Designing a nanobody against an AP2-like integrase N-terminal domain

The target was an AP2-like integrase N-terminal domain-containing protein from Eubacteriales, and the sequence used may be just one domain of it. The site was a largely helical surface, bordered by a short strand and loops.

Target sequence: MVYKDSKNGKYRGCFSAGGKRVKLKYWNTPEEAFTEYKTVKEKIIKEYAERYRGQIDEKVYNAMMEWEIEITD

Starting nanobody: QVQLVESGGGLVQAGGSLRLSCAASGFTSSIIMTRWYRQAPGKEREWVAAIDIKNGRTYYADSVKGRFTISRDNAKNTVYLQMNSLKPEDTAVYYCNVIDLGFDITLKHYWGQGTQVTVSA

This is the structural model for those sequences.
């Protein structure tokens, strides 16, 4: 999700992937932070779909490859 | 707390119709697919139908194509299975299965407790 840092007043995306914390760059607006968050998180989702291909239902694989991150995500 | 509640099962004569519901609650992440499975006495659980929750694309097992329709109401977090032209061989416990994409990007599977469908000759 996109968060506002109380100390510097800037915004960044932050989420967990595969048990690791991902902290993105600081931006002056929440919209800029969301753009980076969407790009990076979608890439990671696709990478995980490829890793598990052959182990997950093909319809689930396709749904992950087509997934679009929304601001509430 | 994640909860799946199936309903709509019952006894119906061959050629009849039933509508099953799967209501999902307590999900804090994104459901990517909801599926229906069934298990007849003495048989393995088999897949029946699936719906991609985000784009609405549907999929059916050959044995139910043209008779069953899966649909969604995302506002209610509910998926339906309309079962028409029911046959005695459709008799089974019907299970809802939800595949959720967690915030940690980890696929999670949830199952309901099932609802009985009995089709008499």
């Amino acid at each position: 999700m996109v968060y506002k840092d109380s100390k510097n007043g800037k915004y960044r995306g932050c989420f967990s992937a595969g048990g690791k914390r991902v902290k993105l760059k600081y931006w002056n607006t929440p919209e800029e932070a969301f753009t980076e968050y969407k790009t990076v998180k979608e890439k990671i989702i696709k990478e995980y779909a490829e890793r598990y291909r052959g182990q997950i239902d093909e319809k689930v694989y396709n749904a992950m490859m087509e997934w679009e991150i929304e601001i509430t995500d | 707390q994640v909860q799946l509640v199936e309903s709509g099962g019952g006894l119906v004569q061959a050629g009849g119709s039933l509508r099953l519901s799967c209501a999902a609650s307590g999900f804090t992440s994104s459901i990517i697919m909801t599926r229906w499975y069934r298990q007849a006495p003495g048989k393995e659980r088999e897949w029946v139908a699936a719906i991609d929750i985000k784009n609405g694309r549907t999929y059916y097992a050959d044995s139910v194509k043209g008779r069953f329709t899966i649909s969604r109401d995302n506002a209610k977090n509910t998926v339906y299975l309309q079962m028409n032209s029911l046959k005695p061989e459709d008799t089974a416990v019907y299970y809802c299965n939800v595949i959720d994409l967690g915030f940690d990007i980890t696929l999670k599977h949830y199952w309901g407790q099932g609802t009985q469908v009995t089709v008499s000759a």

Nothing was tested at the bench, so all structures and effects on binding here are a model's predictions. Residues are numbered sequentially along each chain, without an antibody numbering scheme. Swaps were always in the binder, and the residues they are said to touch are the target's. Each design was built on the best one so far, called the reference, and compared with it.

1. Ile32→Trp in CDR1 was paired with Ala50→Tyr in CDR2. Ile32 had grazed the target's Met64 and Trp67, and Ala50 its Lys59. The pair was predicted to diminish binding. The model could not place the nanobody reliably, perhaps because two much larger side chains crowded the interface.

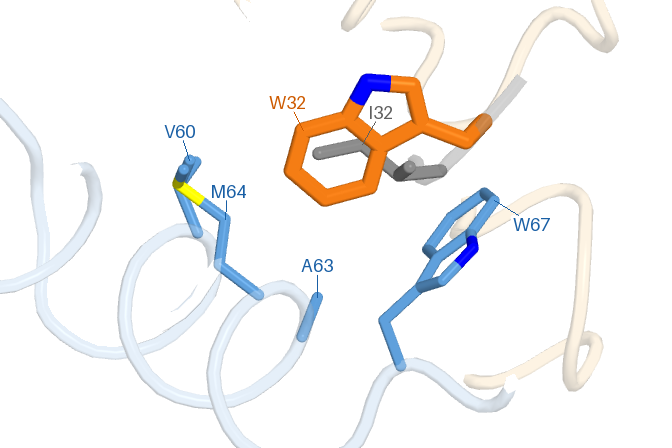
Ile32→Trp near Val60, Ala63, Met64 and Trp67, with the old side chain gray, the new one orange and the target's residues blue. In every panel, a dashed line is a polar contact in that particular model; some don't hold up in repeat predictions, and the text doesn't count them.

2. This design combined Ser30→Asn and Met33→Ile in CDR1 with Phe103→Glu in CDR3. Ser30 had rested on the target's Trp67 and Met33 on Lys59, while Phe103 brushed Ser16, Lys41 and Asp73. It was inferior by the score, with no dependable binding geometry. Branched isoleucine may have lacked methionine's reach, or glutamate may have been repelled by Asp73.

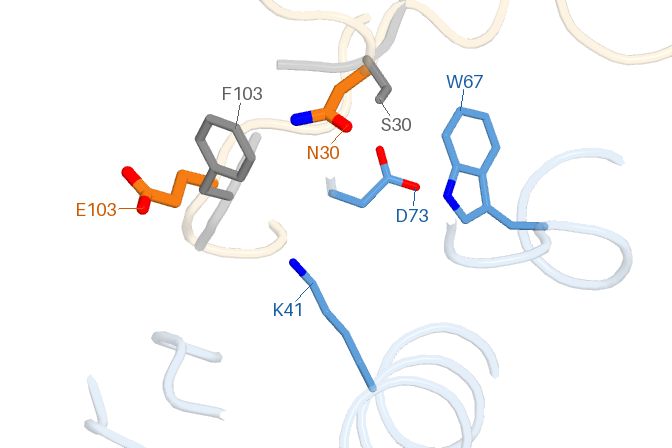
Phe103→Glu and Ser30→Asn, overlaid on the reference pose, with target Lys41, Trp67 and Asp73.

3. Ile32→Phe came with Leu107→Phe in CDR3. Ile32 had lain at the edge of the target's Met64 and Trp67, and Leu107 against Ile56, Val60 and Met64. Binding was predicted to diminish, and the docking became uncertain. Both swaps kept a nonpolar side chain, so size or shape was the likelier problem.

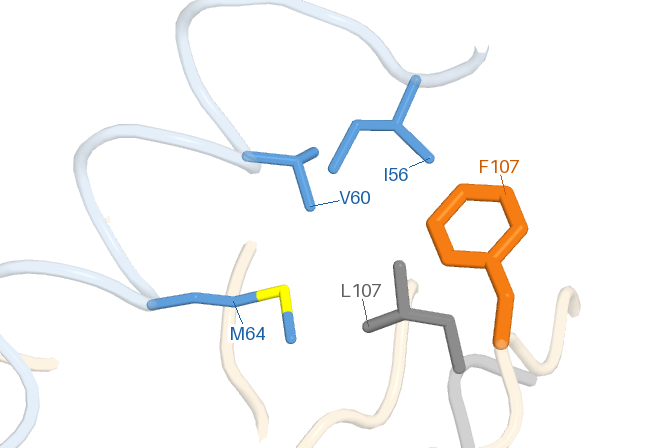
Leu107→Phe, overlaid on the reference pose, with target Ile56, Val60 and Met64.

4. Next came Ile31→Pro in CDR1 and Lys54→Val in CDR2. Ile31 had only skimmed the target's Trp67, whereas Lys54 lay against that ring and hydrogen-bonded to the Glu68 backbone. By the score the result was inferior, and no clear complex emerged. Valine has neither lysine's length nor its amino group, and proline may have distorted CDR1.

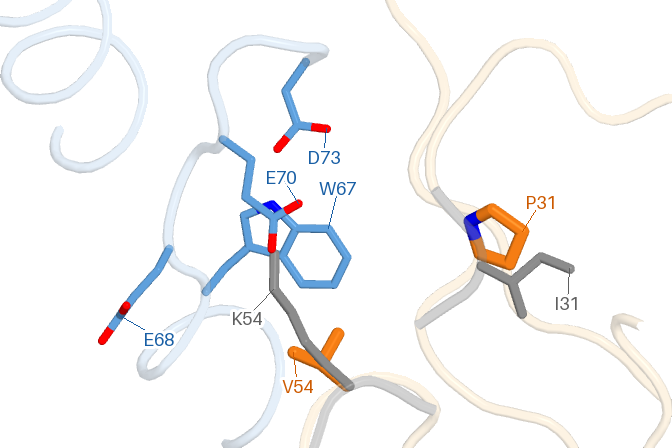
Lys54→Val and Ile31→Pro, overlaid on the reference pose, with target Trp67, Glu68, Glu70 and Asp73.

5. Ile31→Asn was joined by Asp104→Asn in CDR3. Ile31 had scarcely met the target's Trp67; Asp104 had packed against Ser16 and made a backbone-to-backbone hydrogen bond with Gly18. Predicted binding was essentially unchanged, and the reference stood. Asn31 still grazed Trp67, while Asn104 only brushed Ser16 and lost the bond. The binder's Leu101, Ile105 and Leu107 picked up Met64, Ala17 and Tyr52 respectively, though Ser30 lost Trp67 and Leu107 lost Val60. The gains and losses may have cancelled.

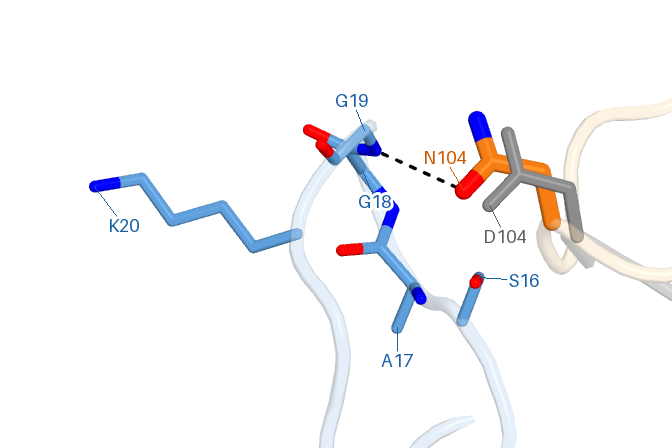
Asp104→Asn beside target Ser16, Ala17 and Gly18.

6. Arg57→Gly in CDR2 accompanied Ile105→Val in CDR3. Arg57 had formed a salt bridge with the target's Glu66, and Ile105 had nestled among Phe15, Lys41, Ile44 and Ile45. The swaps were predicted to diminish binding, leaving the nanobody's position unresolved. Valine is one carbon shorter and may have underfilled that pocket, although the salt bridge was removed at the same time.

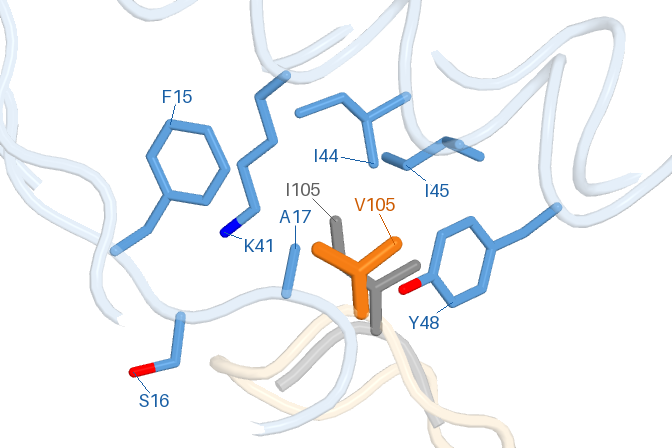
Ile105→Val among target Phe15, Lys41, Ile44, Ile45 and Tyr48.

7. Arg35→Tyr in CDR1 was combined with Leu107→Ile. Arg35 had made a salt bridge with the target's Asp57, and Leu107 had covered Ile56, Val60 and Met64. This design was predicted to boost binding greatly and became the reference. Tyr35 hydrogen-bonded to Asp57 and packed against both it and Val60, which the binder's Met33 now reached too. Ile107 sat on Tyr52, Ile56 and Met64. Tyrosine plausibly suited a spot where an acid adjoins a nonpolar patch, offering a hydroxyl to one and a ring to the other, but the two swaps shared the credit.

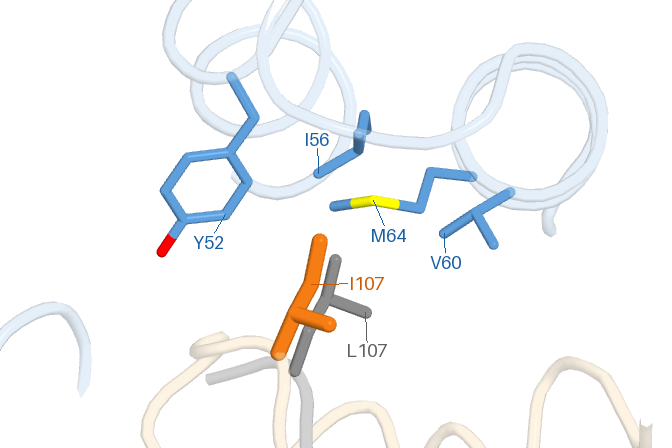
Leu107→Ile with target Tyr52, Ile56, Val60 and Met64.

8. Two CDR2 swaps, Asp52→Ile and Lys54→Phe, came with Ile107→Leu. Asp52 had sat near the target's like-charged Glu66, Lys54 had engaged Trp67 and the Glu68 backbone, and Ile107 had touched Tyr52, Ile56 and Met64. The combination proved inferior by the score. Ile52 met Ala63, Phe54 spread over Glu66, Trp67 and Glu68, and Leu107 added Val60, while the binder's Ile105 lost Lys41. The extra packing may not have repaid the loss of lysine's hydrogen bond and positive charge beside an acidic loop.

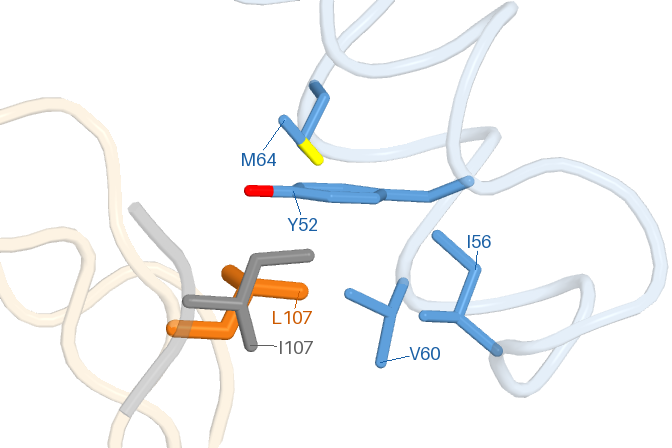
Ile107→Leu with target Tyr52, Ile56, Val60 and Met64.

9. Tyr35→Ile was tried with Leu101→His in CDR3. Tyr35 had bonded to the target's Asp57 and packed on it and Val60; Leu101 had leaned on Ile45. Binding was predicted to diminish sharply, and no trustworthy arrangement was found. Isoleucine offered Asp57 no hydrogen bond, and histidine was probably too polar a partner for Ile45.

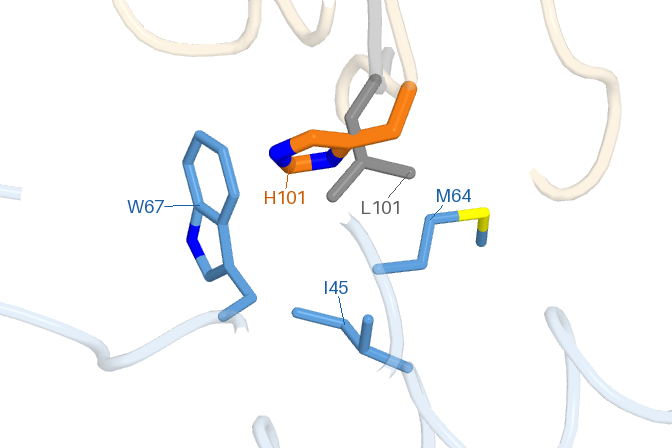
Leu101→His, overlaid on the reference pose, with target Ile45, Met64 and Trp67.

10. Tyr59→Gln in CDR2 went with Leu101→Trp. The binder's Tyr59 had lain along the target's Lys59, and Leu101 against Ile45. The score marked this design as inferior. Gln59 still touched Lys59, and Trp101 spanned Lys41, Ile45 and Trp67, while contact with Val60 passed from the binder's Tyr35 to its Ile32. The bulky indole may have shifted the fit, or glutamine may have covered the lysine less well than a ring.

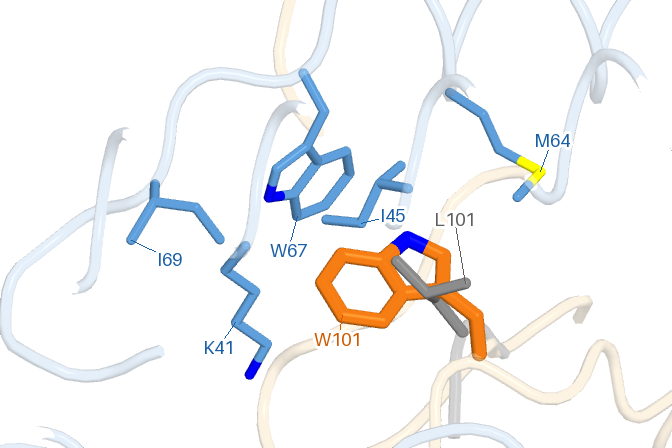
Leu101→Trp with target Lys41, Ile45, Met64 and Trp67.

11. Ser30→Asn, Asp52→Glu and Arg57→Gly were made together. Ser30 had been grazing the target's Trp67, Asp52 had been close to Glu66, and Arg57 had ion-paired with that glutamate. The design was level with the reference by the score and was not carried forward. Asn30 still skimmed Trp67, and neither Glu52 nor Gly57 held a steady contact. The binder's Ile32 gained Val60 and Met64, and Leu101 gained Trp67. The salt bridge seemed dispensable, at least when the nearby repulsion went too, which cast more suspicion on Ile105→Val in design 6.

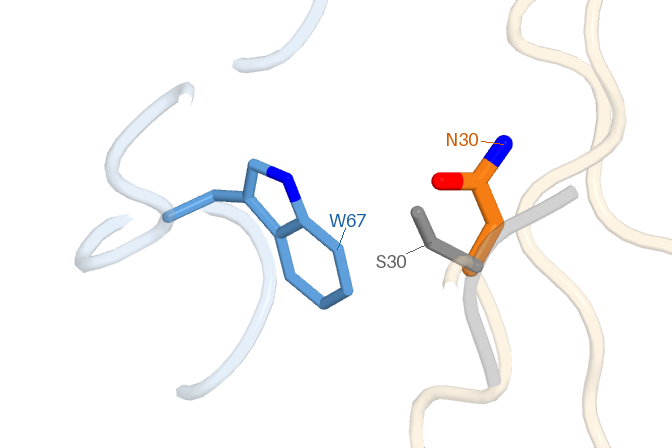
Ser30→Asn beside target Trp67.

12. Tyr35→Arg was coupled with Ile105→Thr. Tyr35 had engaged the target's Asp57 and Val60, and Ile105 had filled the space among Phe15, Lys41, Ile44, Ile45 and Tyr48. The outcome was far inferior by the score, without a settled binding mode. Threonine probably suited that largely nonpolar pocket poorly, and arginine gave up the ring that had met Val60.

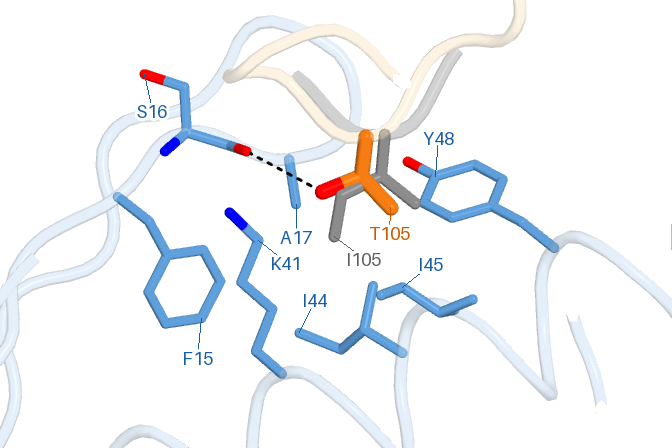
Ile105→Thr among target Phe15, Lys41, Ile44, Ile45 and Tyr48.

13. Tyr59→Trp came with Thr106→Val in CDR3. Tyr59 had rested on the target's Lys59, and Thr106 had just reached Tyr52. Together they were predicted to boost binding, and this became the reference. Trp59 stayed on Lys59, Val106 lightly touched Gly18, Tyr48 and Tyr52, and the binder's Leu101 gained Trp67. Its framework Trp47 left Lys59, and both the repulsion and the salt bridge at the target's Glu66 disappeared. A broader ring may have covered the lysine better, or valine may have suited the neighboring tyrosines.

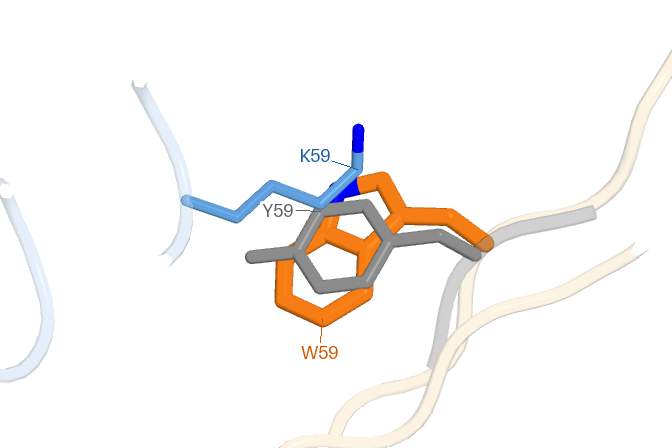
Tyr59→Trp against target Lys59.

14. The swaps were Tyr35→Arg, Lys54→Arg and Ile107→Leu. Tyr35 had held the target's Asp57 and Val60. Lys54 had contacted Trp67 and the Glu68 backbone and, in this reference, formed a salt bridge with Glu70. Ile107 had packed on Tyr52 and Met64, with a backbone hydrogen bond to Tyr52. The set was predicted to diminish binding severely. Arg35 regained its salt bridge with Asp57 and Leu107 added Ile56, but Arg54 kept only Trp67. The binder's Met33 also lost Val60, and Ala50 lost Lys59. Charge alone apparently could not replace the fit of Tyr35 and Lys54, though no swap was isolated.

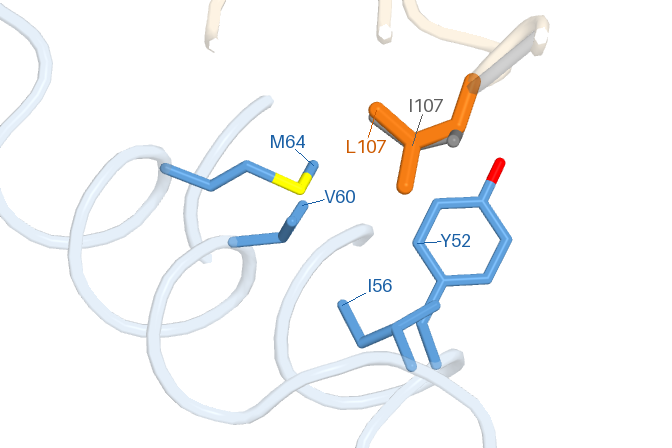
Ile107→Leu beside target Tyr52, Ile56, Val60 and Met64.

15. Leu101→Arg and Asp104→Glu both altered CDR3. Leu101 had bridged the target's Ile45 and Trp67, while Asp104 had touched Ser16 and bonded to the Gly18 backbone. This design was far inferior by the score and could not be docked with confidence. Arginine likely put a charge on a hydrophobic patch, and the longer glutamate may have disturbed the backbone pairing.

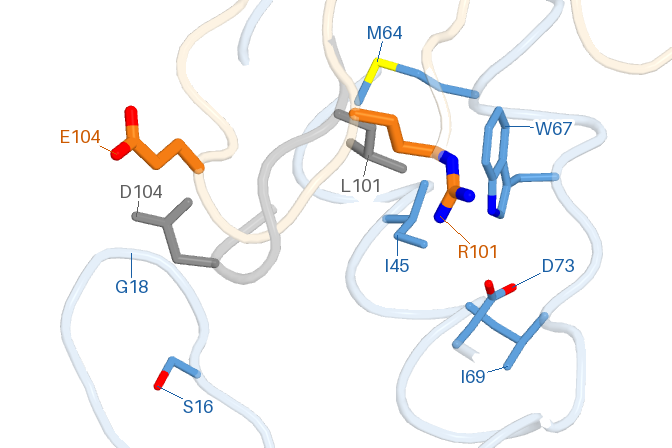
Leu101→Arg and Asp104→Glu, overlaid on the reference pose, with target Ser16, Gly18, Ile45, Met64 and Trp67.

16. Ile32→Leu was paired with Ile99→Met in CDR3. Ile32 had by then been packed against the target's Met64 and Trp67, and Ile99 against Val60. The swaps were predicted to diminish binding steeply, and the modelled complex was unreliable. Both were conservative and left no contacts to explain the drop, though isoleucine's compact branched shape may have mattered.

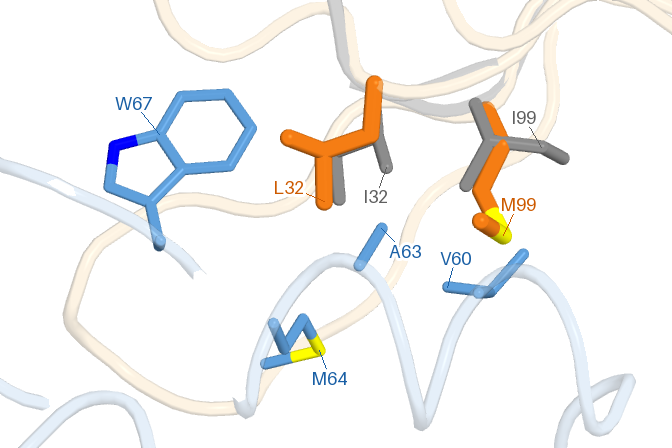
Ile32→Leu and Ile99→Met, overlaid on the reference pose, with target Val60, Ala63, Met64 and Trp67.

17. Asp52→Met, Leu101→Trp and Ile105→Thr were introduced at once. Asp52 had brushed the target's Ala63, Leu101 had lain on Ile45 and Trp67, and Ile105 had occupied the pocket between Phe15 and the Lys41–Tyr48 stretch of helix. By the score this was far inferior, and the nanobody's orientation was in doubt. Trp101 had still allowed a defined complex in design 10, whereas Thr105 had not in design 12, making threonine the leading suspect.

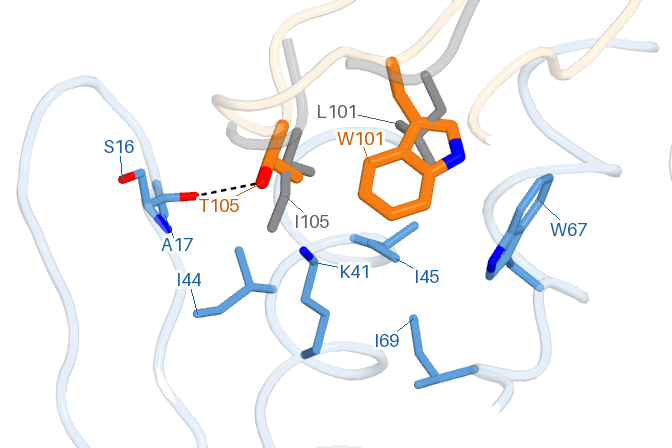
Ile105→Thr and Leu101→Trp with target Ser16, Ala17, Lys41, Ile44, Ile45 and Trp67.

18. Ser30→Asn and Asp52→Glu were combined with Lys108→Arg in CDR3. Ser30 had rested on the target's Trp67, Asp52 had grazed Ala63, and Lys108 had lacked any stable partner. The design was superior by the score and became the reference. Asn30 only skimmed Trp67, Glu52 packed on Ala63 while approaching the like-charged Glu66, and Arg108 made no lasting contact. The backbone of the binder's Phe103 gained a hydrogen bond to Lys41. That bond or the Ala63 packing may have helped, but the contacts did not clearly explain the gain.

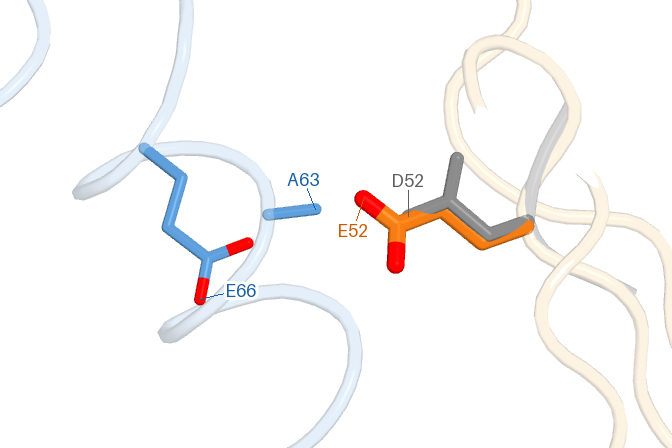
Asp52→Glu beside target Ala63 and Glu66.

Design 18 was the best overall, far superior to the start by the score and with a confidently predicted interface. It carried Ser30→Asn, Arg35→Tyr, Asp52→Glu, Tyr59→Trp, Thr106→Val, Leu107→Ile and Lys108→Arg.

Final nanobody: QVQLVESGGGLVQAGGSLRLSCAASGFTSNIIMTYWYRQAPGKEREWVAAIEIKNGRTWYADSVKGRFTISRDNAKNTVYLQMNSLKPEDTAVYYCNVIDLGFDIVIRHYWGQGTQVTVSA

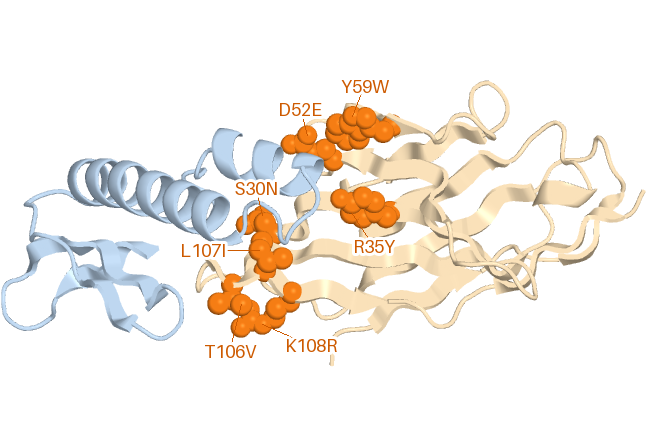
The whole final complex, with the target pale blue, the binder pale orange and side chains that differ from the start as orange spheres.

The predictions favored a closely fitted aliphatic core, although every swap was judged in company with others. In CDR3, the binder's Ile105 filled the pocket lined by the target's Phe15, Ala17, Lys41, Ile44, Ile45 and Tyr48, Leu101 bridged Ile45 and Trp67, and Ile107 covered Tyr52 and Met64. The binder's Ile32, Met33 and Ile99 gathered around Val60. Around that core, the model preferred tyrosine at binder position 35 to bond with and pack against Asp57, tryptophan at 59 over the target's Lys59, and lysine at 54 for Trp67 and the Glu68 backbone. The backbones of binder residues 103 and 104 added hydrogen bonds to Lys41 and Gly18.

The predictions argued against smaller or polar residues at binder position 105, polar, charged or bulky ones at 101, aromatics at 32 and 107, and replacing Lys54 or Tyr35. Salt bridges to the target's Asp57 and Glu66 appeared unnecessary, and the model generally favored well-fitted packing and specific hydrogen bonds over added bulk or simple charge pairing.